Interviewer: The target is a bacterial DUF4183 domain-containing protein.

Its sequence is: MALQLMKLFVGAATAITTVPTSTKFFYVAAADTAAGATLTIDAADFLDDSGNAVTTLPALATDNSYYTVYVNGVLQMDGISTYTPGGTGVGSLAIDVPAGTDTIPAGTPIVLEIVQFAPTATTDVET

The starting minibinder is: SLKERVLNEIDRAINKQIAKLKADGKGNNAKIDTLTRIRNRIRKIRNNLSLEQLRRLLRMFRKYFDEDLPDQEMANSPEFQEFVEIAAAAQ

The predicted pose of the binder on its target:
Amino acid sequence: MALQLMKLFVGAATAITTVPTSTKFFYVAAADTAAGATLTIDAADFLDDSGNAVTTLPALATDNSYYTVYVNGVLQMDGISTYTPGGTGVGSLAIDVPAGTDTIPAGTPIVLEIVQFAPTATTDVET
Amino acid sequence: SLKERVLNEIDRAINKQIAKLKADGKGNNAKIDTLTRIRNRIRKIRNNLSLEQLRRLLRMFRKYFDEDLPDQEMANSPEFQEFVEIAAAAQ
């Protein structure tokens, strides 16, 4: 069976470009959140990096995004927060305050940073 | 009504997941609060949601909860994003 004599190899070259974007959201706690309780920040309670009111928390790009949470300038471990995209009443960042720790006092700054990637690929195929 | 029956099934699906998270004993309070907010919002804007939109939401919740799929995948689903858009418009 000598059927595949015309073209055993195809040359292909791919250039990949990845440009990350960073979007930051800012909140100042309006009240104390006790140890063992949850601080839930509605999308509309955030300010953006320009100090403007936020209307919508963005959907996260599948497999091409992550977010980080800072409480009083301290990076928080995974698993204590829940991010929900959307506008008022749906979009939120919820933060669990562990039992047996300090409260999050009123006046505490909270920062949510979202990093998203939008990779592009250009493929040249030569025959 | 058919719409009210679907709303009750959505509540049931969400409440079942909340009970599962509570039984897990692992400090799932943020997830529970998030699900509670979603359940309440669906009810609040129910007049802005069609029967078919509610059926799609129910199917989505059942799929993601019964298959233990990641919360992030559910949040990115077309059904959830449609709900988010409608909720933003409805106030």

Designer: All structures and binding outcomes here are computed predictions, not measurements.

Interviewer: The first candidate makes two replacements in the binder, F80A and V84A. What do they remove?

Designer: Both sit in helix 5, where F80 rests against target T84 and V90, and V84 against target G86. The pair is predicted to be strongly deleterious, and the model finds no reliable bound arrangement. Lost hydrophobic packing is the likely cause, though this candidate cannot separate the two replacements.

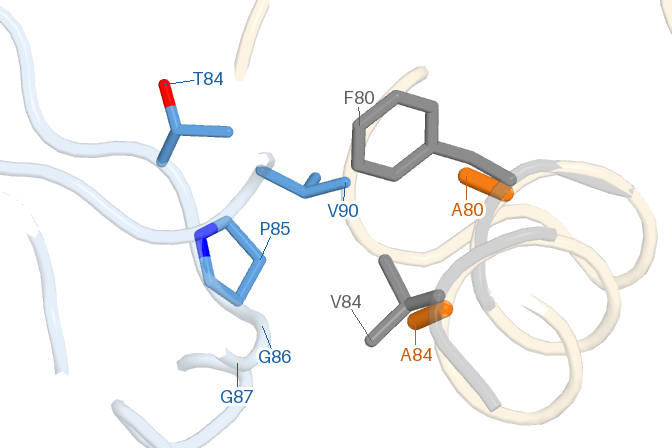
Binder F80A and V84A are overlaid on the earlier pose near target T84, G86 and V90, with old side chains gray, new ones orange and target residues blue. Only one of the repeated predictions is pictured each time, with dashes for its possible hydrogen bonds; the text counts only contacts that most of the models share.

Interviewer: What about reversing a charge with R12E?

Designer: Binder R12, in helix 1, has no consistent contact with the target. The replacement is predicted to be neutral. Glutamate finds no steady partner either, which probably explains the indifference, and arginine stays.

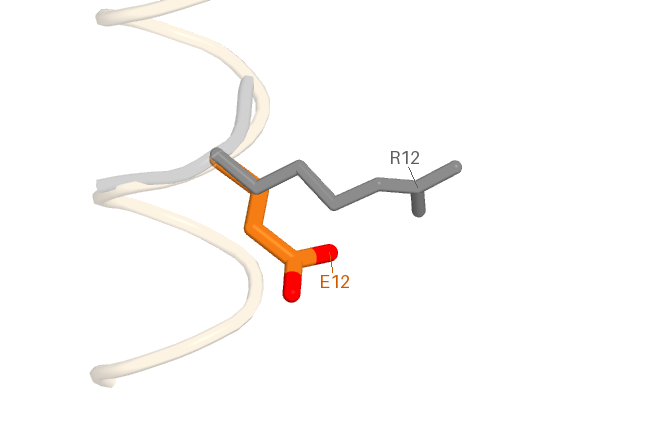
Binder R12E is shown, with no target residue close enough to draw.

Interviewer: And A19E, in the same helix?

Designer: Binder A19 also lacks a lasting target contact. By the model, this candidate is about as likely to bind as the starting design. The added charge seems too far from the target to matter, and it is not kept.

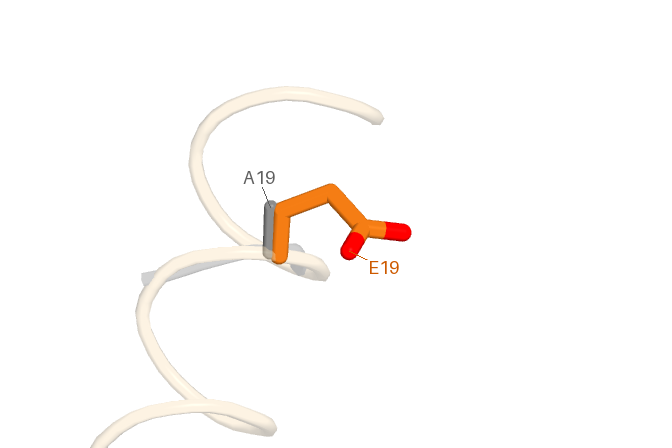
Binder A19E appears without target residues, as none lies near enough.

Interviewer: What happens with D33T?

Designer: Binder D33, in helix 2, only grazes target T40. The predicted effect is neutral. Threonine settles more fully against T40, perhaps through its methyl group, but the closer fit brings no evident advantage, so aspartate remains.

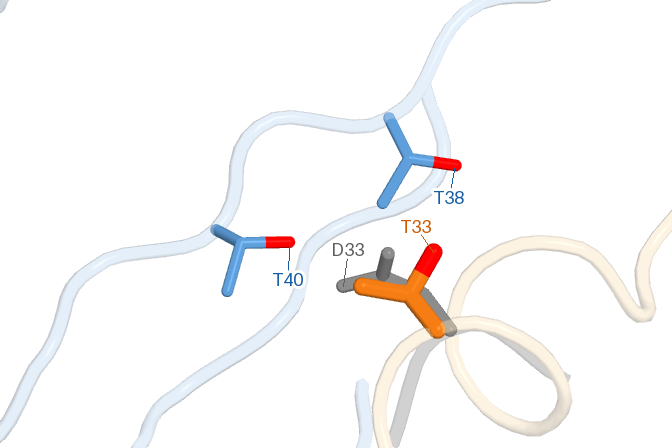
Binder D33T is shown beside target T38 and T40.

Interviewer: How do R37E and F83Y fare together?

Designer: Binder R37, in helix 2, lies against target T40 and forms a salt bridge with target D42. Binder F83, in helix 5, leans on target V90. The combination is predicted to impair binding severely, leaving no dependable placement. Glutamate could repel D42, and tyrosine's hydroxyl could be awkward beside a hydrophobic valine, so either might contribute.

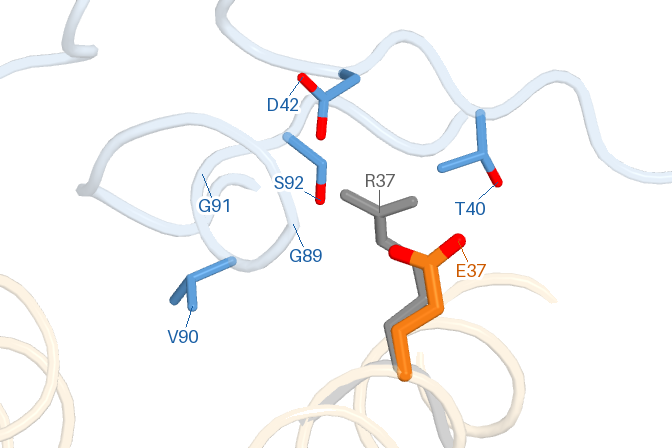
Binder R37E is overlaid on the earlier pose near target T40, D42 and G89 through S92.

Interviewer: And R37V on its own?

Designer: This takes away the arginine that meets target T40 and D42 without introducing a negative charge. It too is predicted to be strongly deleterious, with no well-defined complex. Repulsion therefore need not be involved: the position seems to require arginine's reach and positive charge, which neither valine nor glutamate supplies.

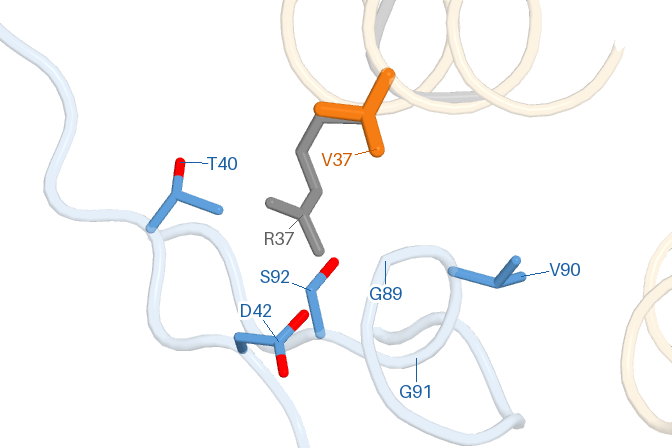
Binder R37V is placed on the earlier pose beside target T40, D42 and G89 through S92.

Interviewer: What does N76L do?

Designer: Binder N76, in helix 4, hydrogen bonds to the backbone of target L60 and to target T62. With leucine, the design is far less likely to bind, by the model, and its position on the target becomes uncertain. Leucine is similar in size, but its side chain cannot form hydrogen bonds, which probably accounts for the loss. The starting sequence is still the best design so far.

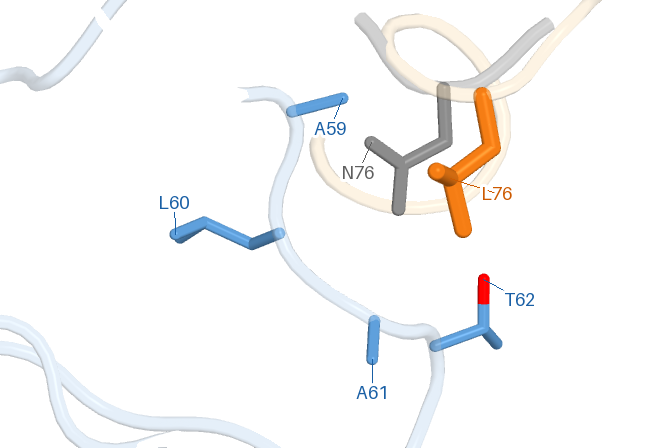
Binder N76L is overlaid on the earlier pose alongside target A59, L60, A61 and T62.

Interviewer: What about G27L with A88L?

Designer: Binder G27, in a loop, just brushes target D96, while binder A88, in helix 5, has no steady partner. Together the replacements are predicted to improve binding. L27 nestles against target D96 and P98, and L88 lightly meets target T55 and G87. Extra buried surface plausibly helps, although neither leucine can be credited alone. Both are carried forward.

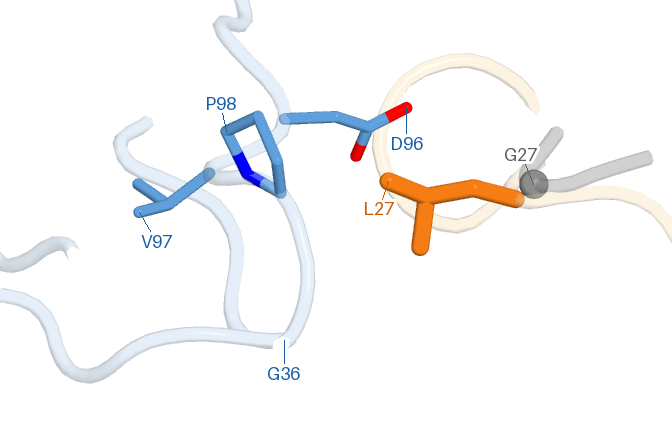
Binder G27L is shown with target G36, D96, V97 and P98.

Interviewer: On that background, how does R41L fare?

Designer: Binder R41, in helix 2, lies along target loop residues G89 and V90. Leucine is predicted to be highly deleterious, and no convincing bound structure emerges. Although V90 is hydrophobic, a shorter, branched side chain may be unable to follow the loop as flexible arginine does. The lost charge could also matter.

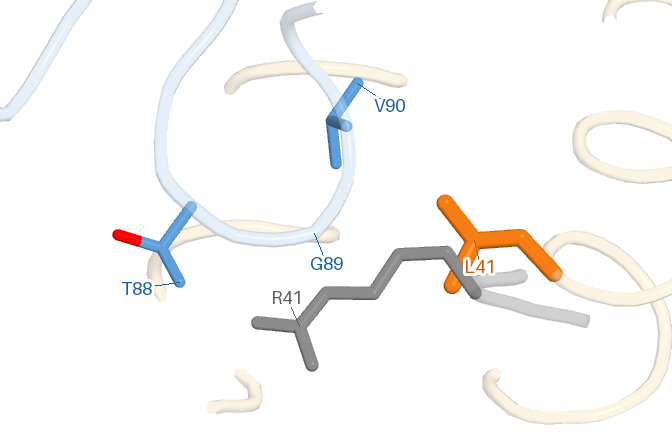
Binder R41L is shown near target T88, G89 and V90.

Interviewer: And the pair F80W and A87L?

Designer: Both enlarge side chains in helix 5. In the best design so far, F80 covers target T84, P85 and V90, and A87 skims target V90. The model makes this candidate much less likely to bind and cannot place it reliably. Crowding around V90 is one possible reason, but either replacement could be responsible.

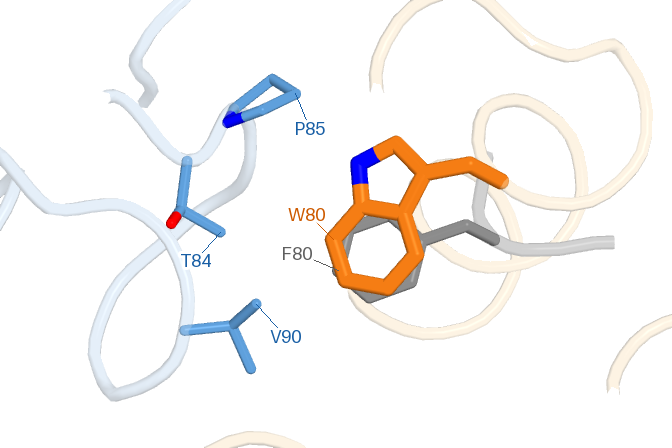
Binder F80W is shown with target T84, P85 and V90.

Interviewer: What does F80V do by itself?

Designer: It exchanges the ring lying over target T84, P85 and V90 for a small hydrophobic group. This is predicted to impair binding greatly, again without a trustworthy complex. Hydrophobicity alone appears insufficient, and phenylalanine's broad face is probably needed to span this patch.

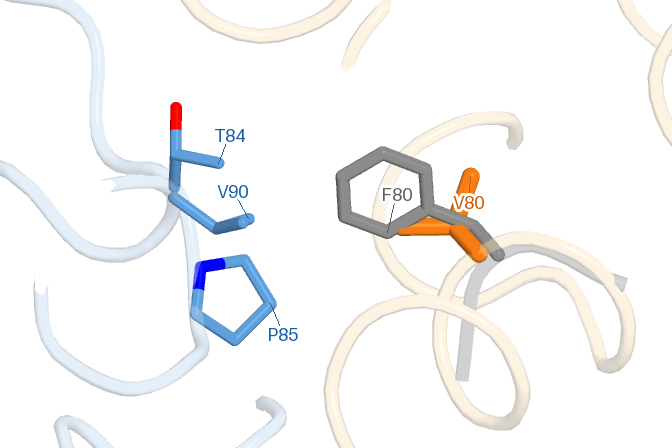
Binder F80V is superimposed on the earlier pose beside target T84, P85 and V90.

Interviewer: How about N76Q?

Designer: At this stage, binder N76 hydrogen bonds to the backbone of target L60. Glutamine is predicted to be deleterious, though the setback is smaller than with leucine. It rests against L60 without the bond, while binder R41 loses contact with target G89 and binder F80 with target V90. The extra methylene probably misplaces the amide and shifts the interface, so asparagine stays.

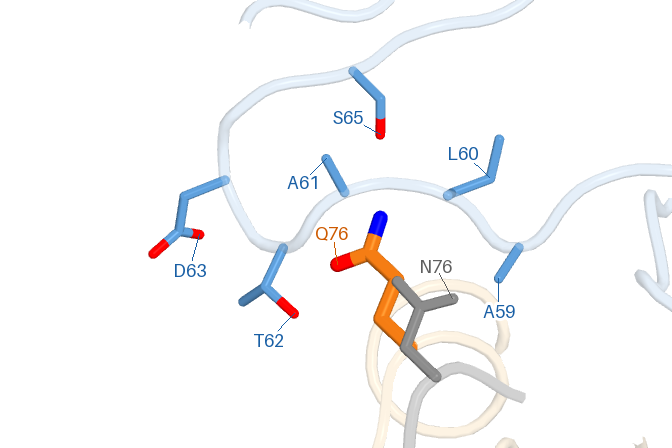
Binder N76Q is shown near target A59 through D63 and S65.

Interviewer: What happens with Q81K?

Designer: Binder Q81, in helix 5, makes only glancing contact with target A59. Lysine is predicted to be beneficial and joins the best design so far. Its contact with A59 is just as faint, and binder F80 stops resting on target P85, so the contacts do not explain the gain.

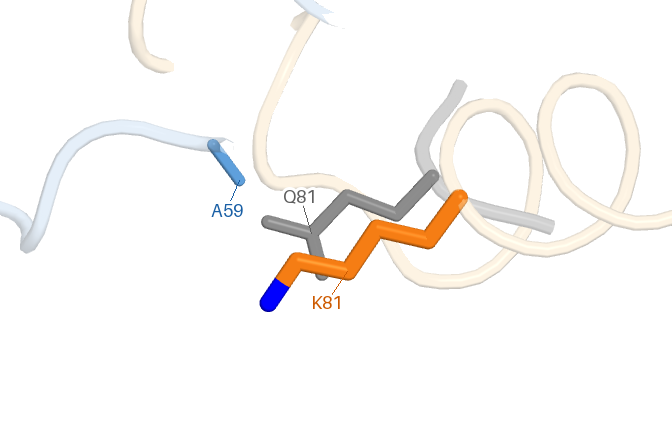
Binder Q81K is shown beside target A59.

Interviewer: And K31Y combined with R41L?

Designer: Both are in helix 2, where K31 scarcely reaches target T82 and R41 still lies against target G89 and V90. The pair is predicted to impair binding sharply, with no settled arrangement on the target. Given its effect alone, R41L could account for this, leaving the tyrosine's contribution unknown.

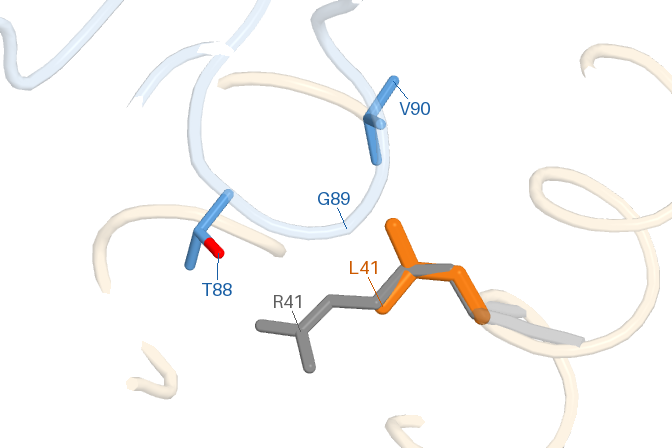
Binder R41L is overlaid on the earlier pose near target T88, G89 and V90.

Interviewer: What about D33T with V84A?

Designer: Binder D33 now hydrogen bonds to target T40, and binder V84 sits against target G86. This candidate is predicted to be neutral and is not adopted. T33 only brushes target T38 and T40, A84 grazes target G86 and V90, and binder R41 loses its V90 contact. The tolerance suggests that F80A was the main problem when paired with V84A, although the background differs.

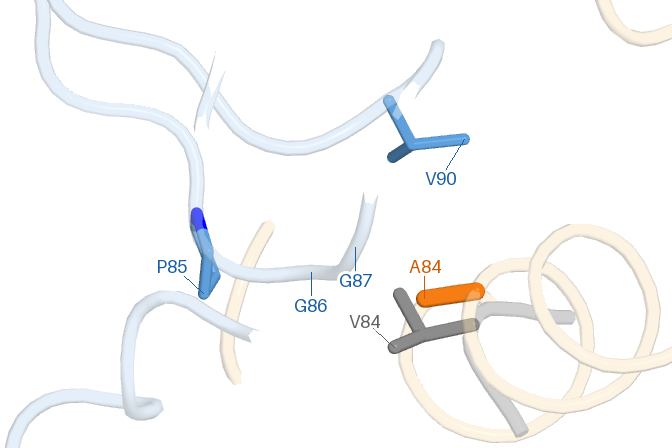
Binder V84A is shown with target P85, G86, G87 and V90.

Interviewer: How does L27F fare?

Designer: Binder L27 rests on target D96 and P98. By the model, phenylalanine makes the design far less likely to bind. Yet the ring keeps both contacts and adds target G36 and V97, so the contacts alone offer no explanation. Its bulk might strain the binder's loop. Leucine is retained.

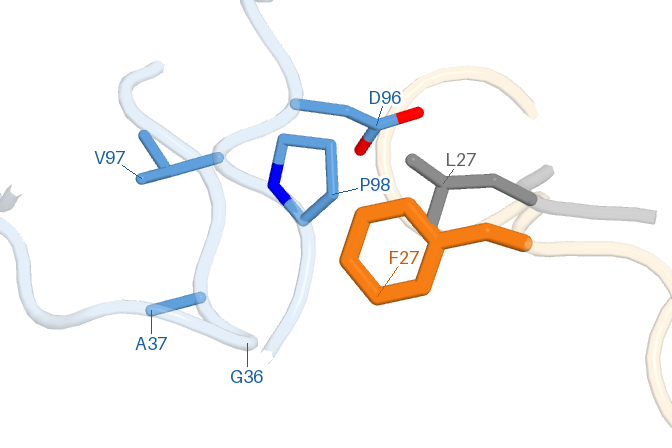
Binder L27F is shown among target G36, A37, D96, V97 and P98.

Interviewer: What does A75N change?

Designer: Binder A75, in helix 4, sits against target P85. Asparagine is predicted to be strongly beneficial. It preserves that packing and adds a hydrogen bond to the backbone of target Y83, while binder Q72 gains one to the backbone of target L60. The short amide probably satisfies an exposed backbone group on the target strand and helps seat this part of the binder. N75 is carried forward.

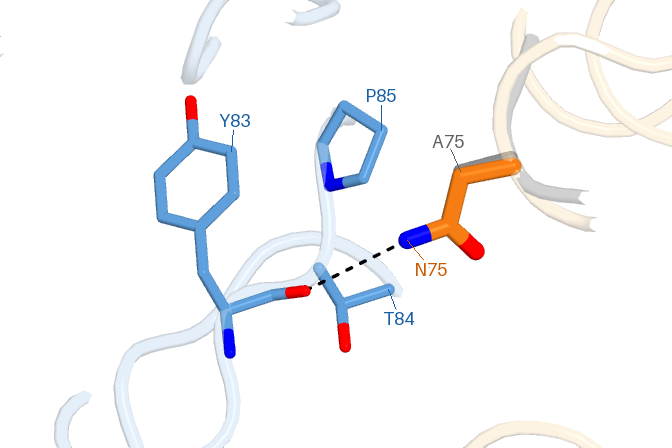
Binder A75N is shown beside target Y83, T84 and P85.

Interviewer: And D33T together with I38L?

Designer: In helix 2, binder D33 contacts target T38 and hydrogen bonds to target T40, while binder I38 just reaches target T84. The predicted outcome is neutral, and neither replacement is kept. T33 lies against T40, and L38 grazes target V90. Binder T34 loses its contact with target T84, binder R37 its contact with target G89, and binder Q72 its bond to target L60. Those interactions may be dispensable, or offset by the new packing.

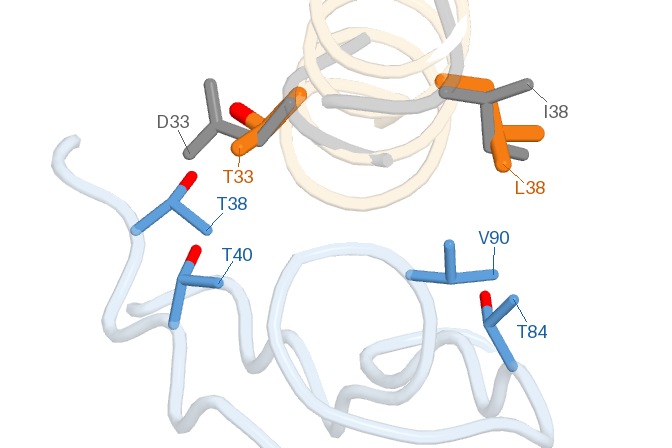
Binder D33T and I38L are shown with target T38, T40, T84 and V90.

Interviewer: Which design is best overall?

Designer: The one carrying G27L, A75N, Q81K and A88L, which by the model is far more likely to bind than the starting design and has a confidently predicted interface.

Its sequence is: SLKERVLNEIDRAINKQIAKLKADGKLNNAKIDTLTRIRNRIRKIRNNLSLEQLRRLLRMFRKYFDEDLPDQEMNNSPEFKEFVEIALAAQ

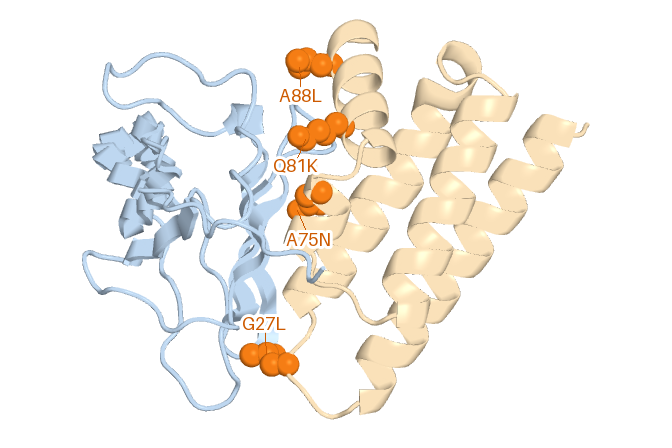
The whole final complex shows the target in pale blue and the binder in pale orange, with side chains that differ from the start as orange spheres.

Interviewer: What does this target want from a binder?

Designer: The predictions favor well-fitted packing over the target's T84 to V90 stretch, flanked by precisely placed polar groups. On the binder, that means phenylalanine at 80 over target T84 and P85, and arginine at 41 along target G89 and V90. Binder F83 also covers V90, though it is never changed alone. On one flank, arginine at binder position 37 supplies a long, positive partner for target D42. On the other, asparagines at binder positions 75 and 76 bond to the target backbone at Y83 and L60, with N76 also reaching target T62.

At the binder's edges, the predictions favor leucines at 27 and 88 as a pair and, for unclear reasons, lysine at 81. The replacements at 12, 19 and 33 make little difference, as do I38L and V84A when each accompanies D33T.

They argue against shrinking binder F80, swapping R37 for valine or R41 for leucine, lengthening N76 or making it nonpolar, and putting phenylalanine at 27. Suitable reach, shape and hydrogen bonding appear to matter more than simply touching more of the target.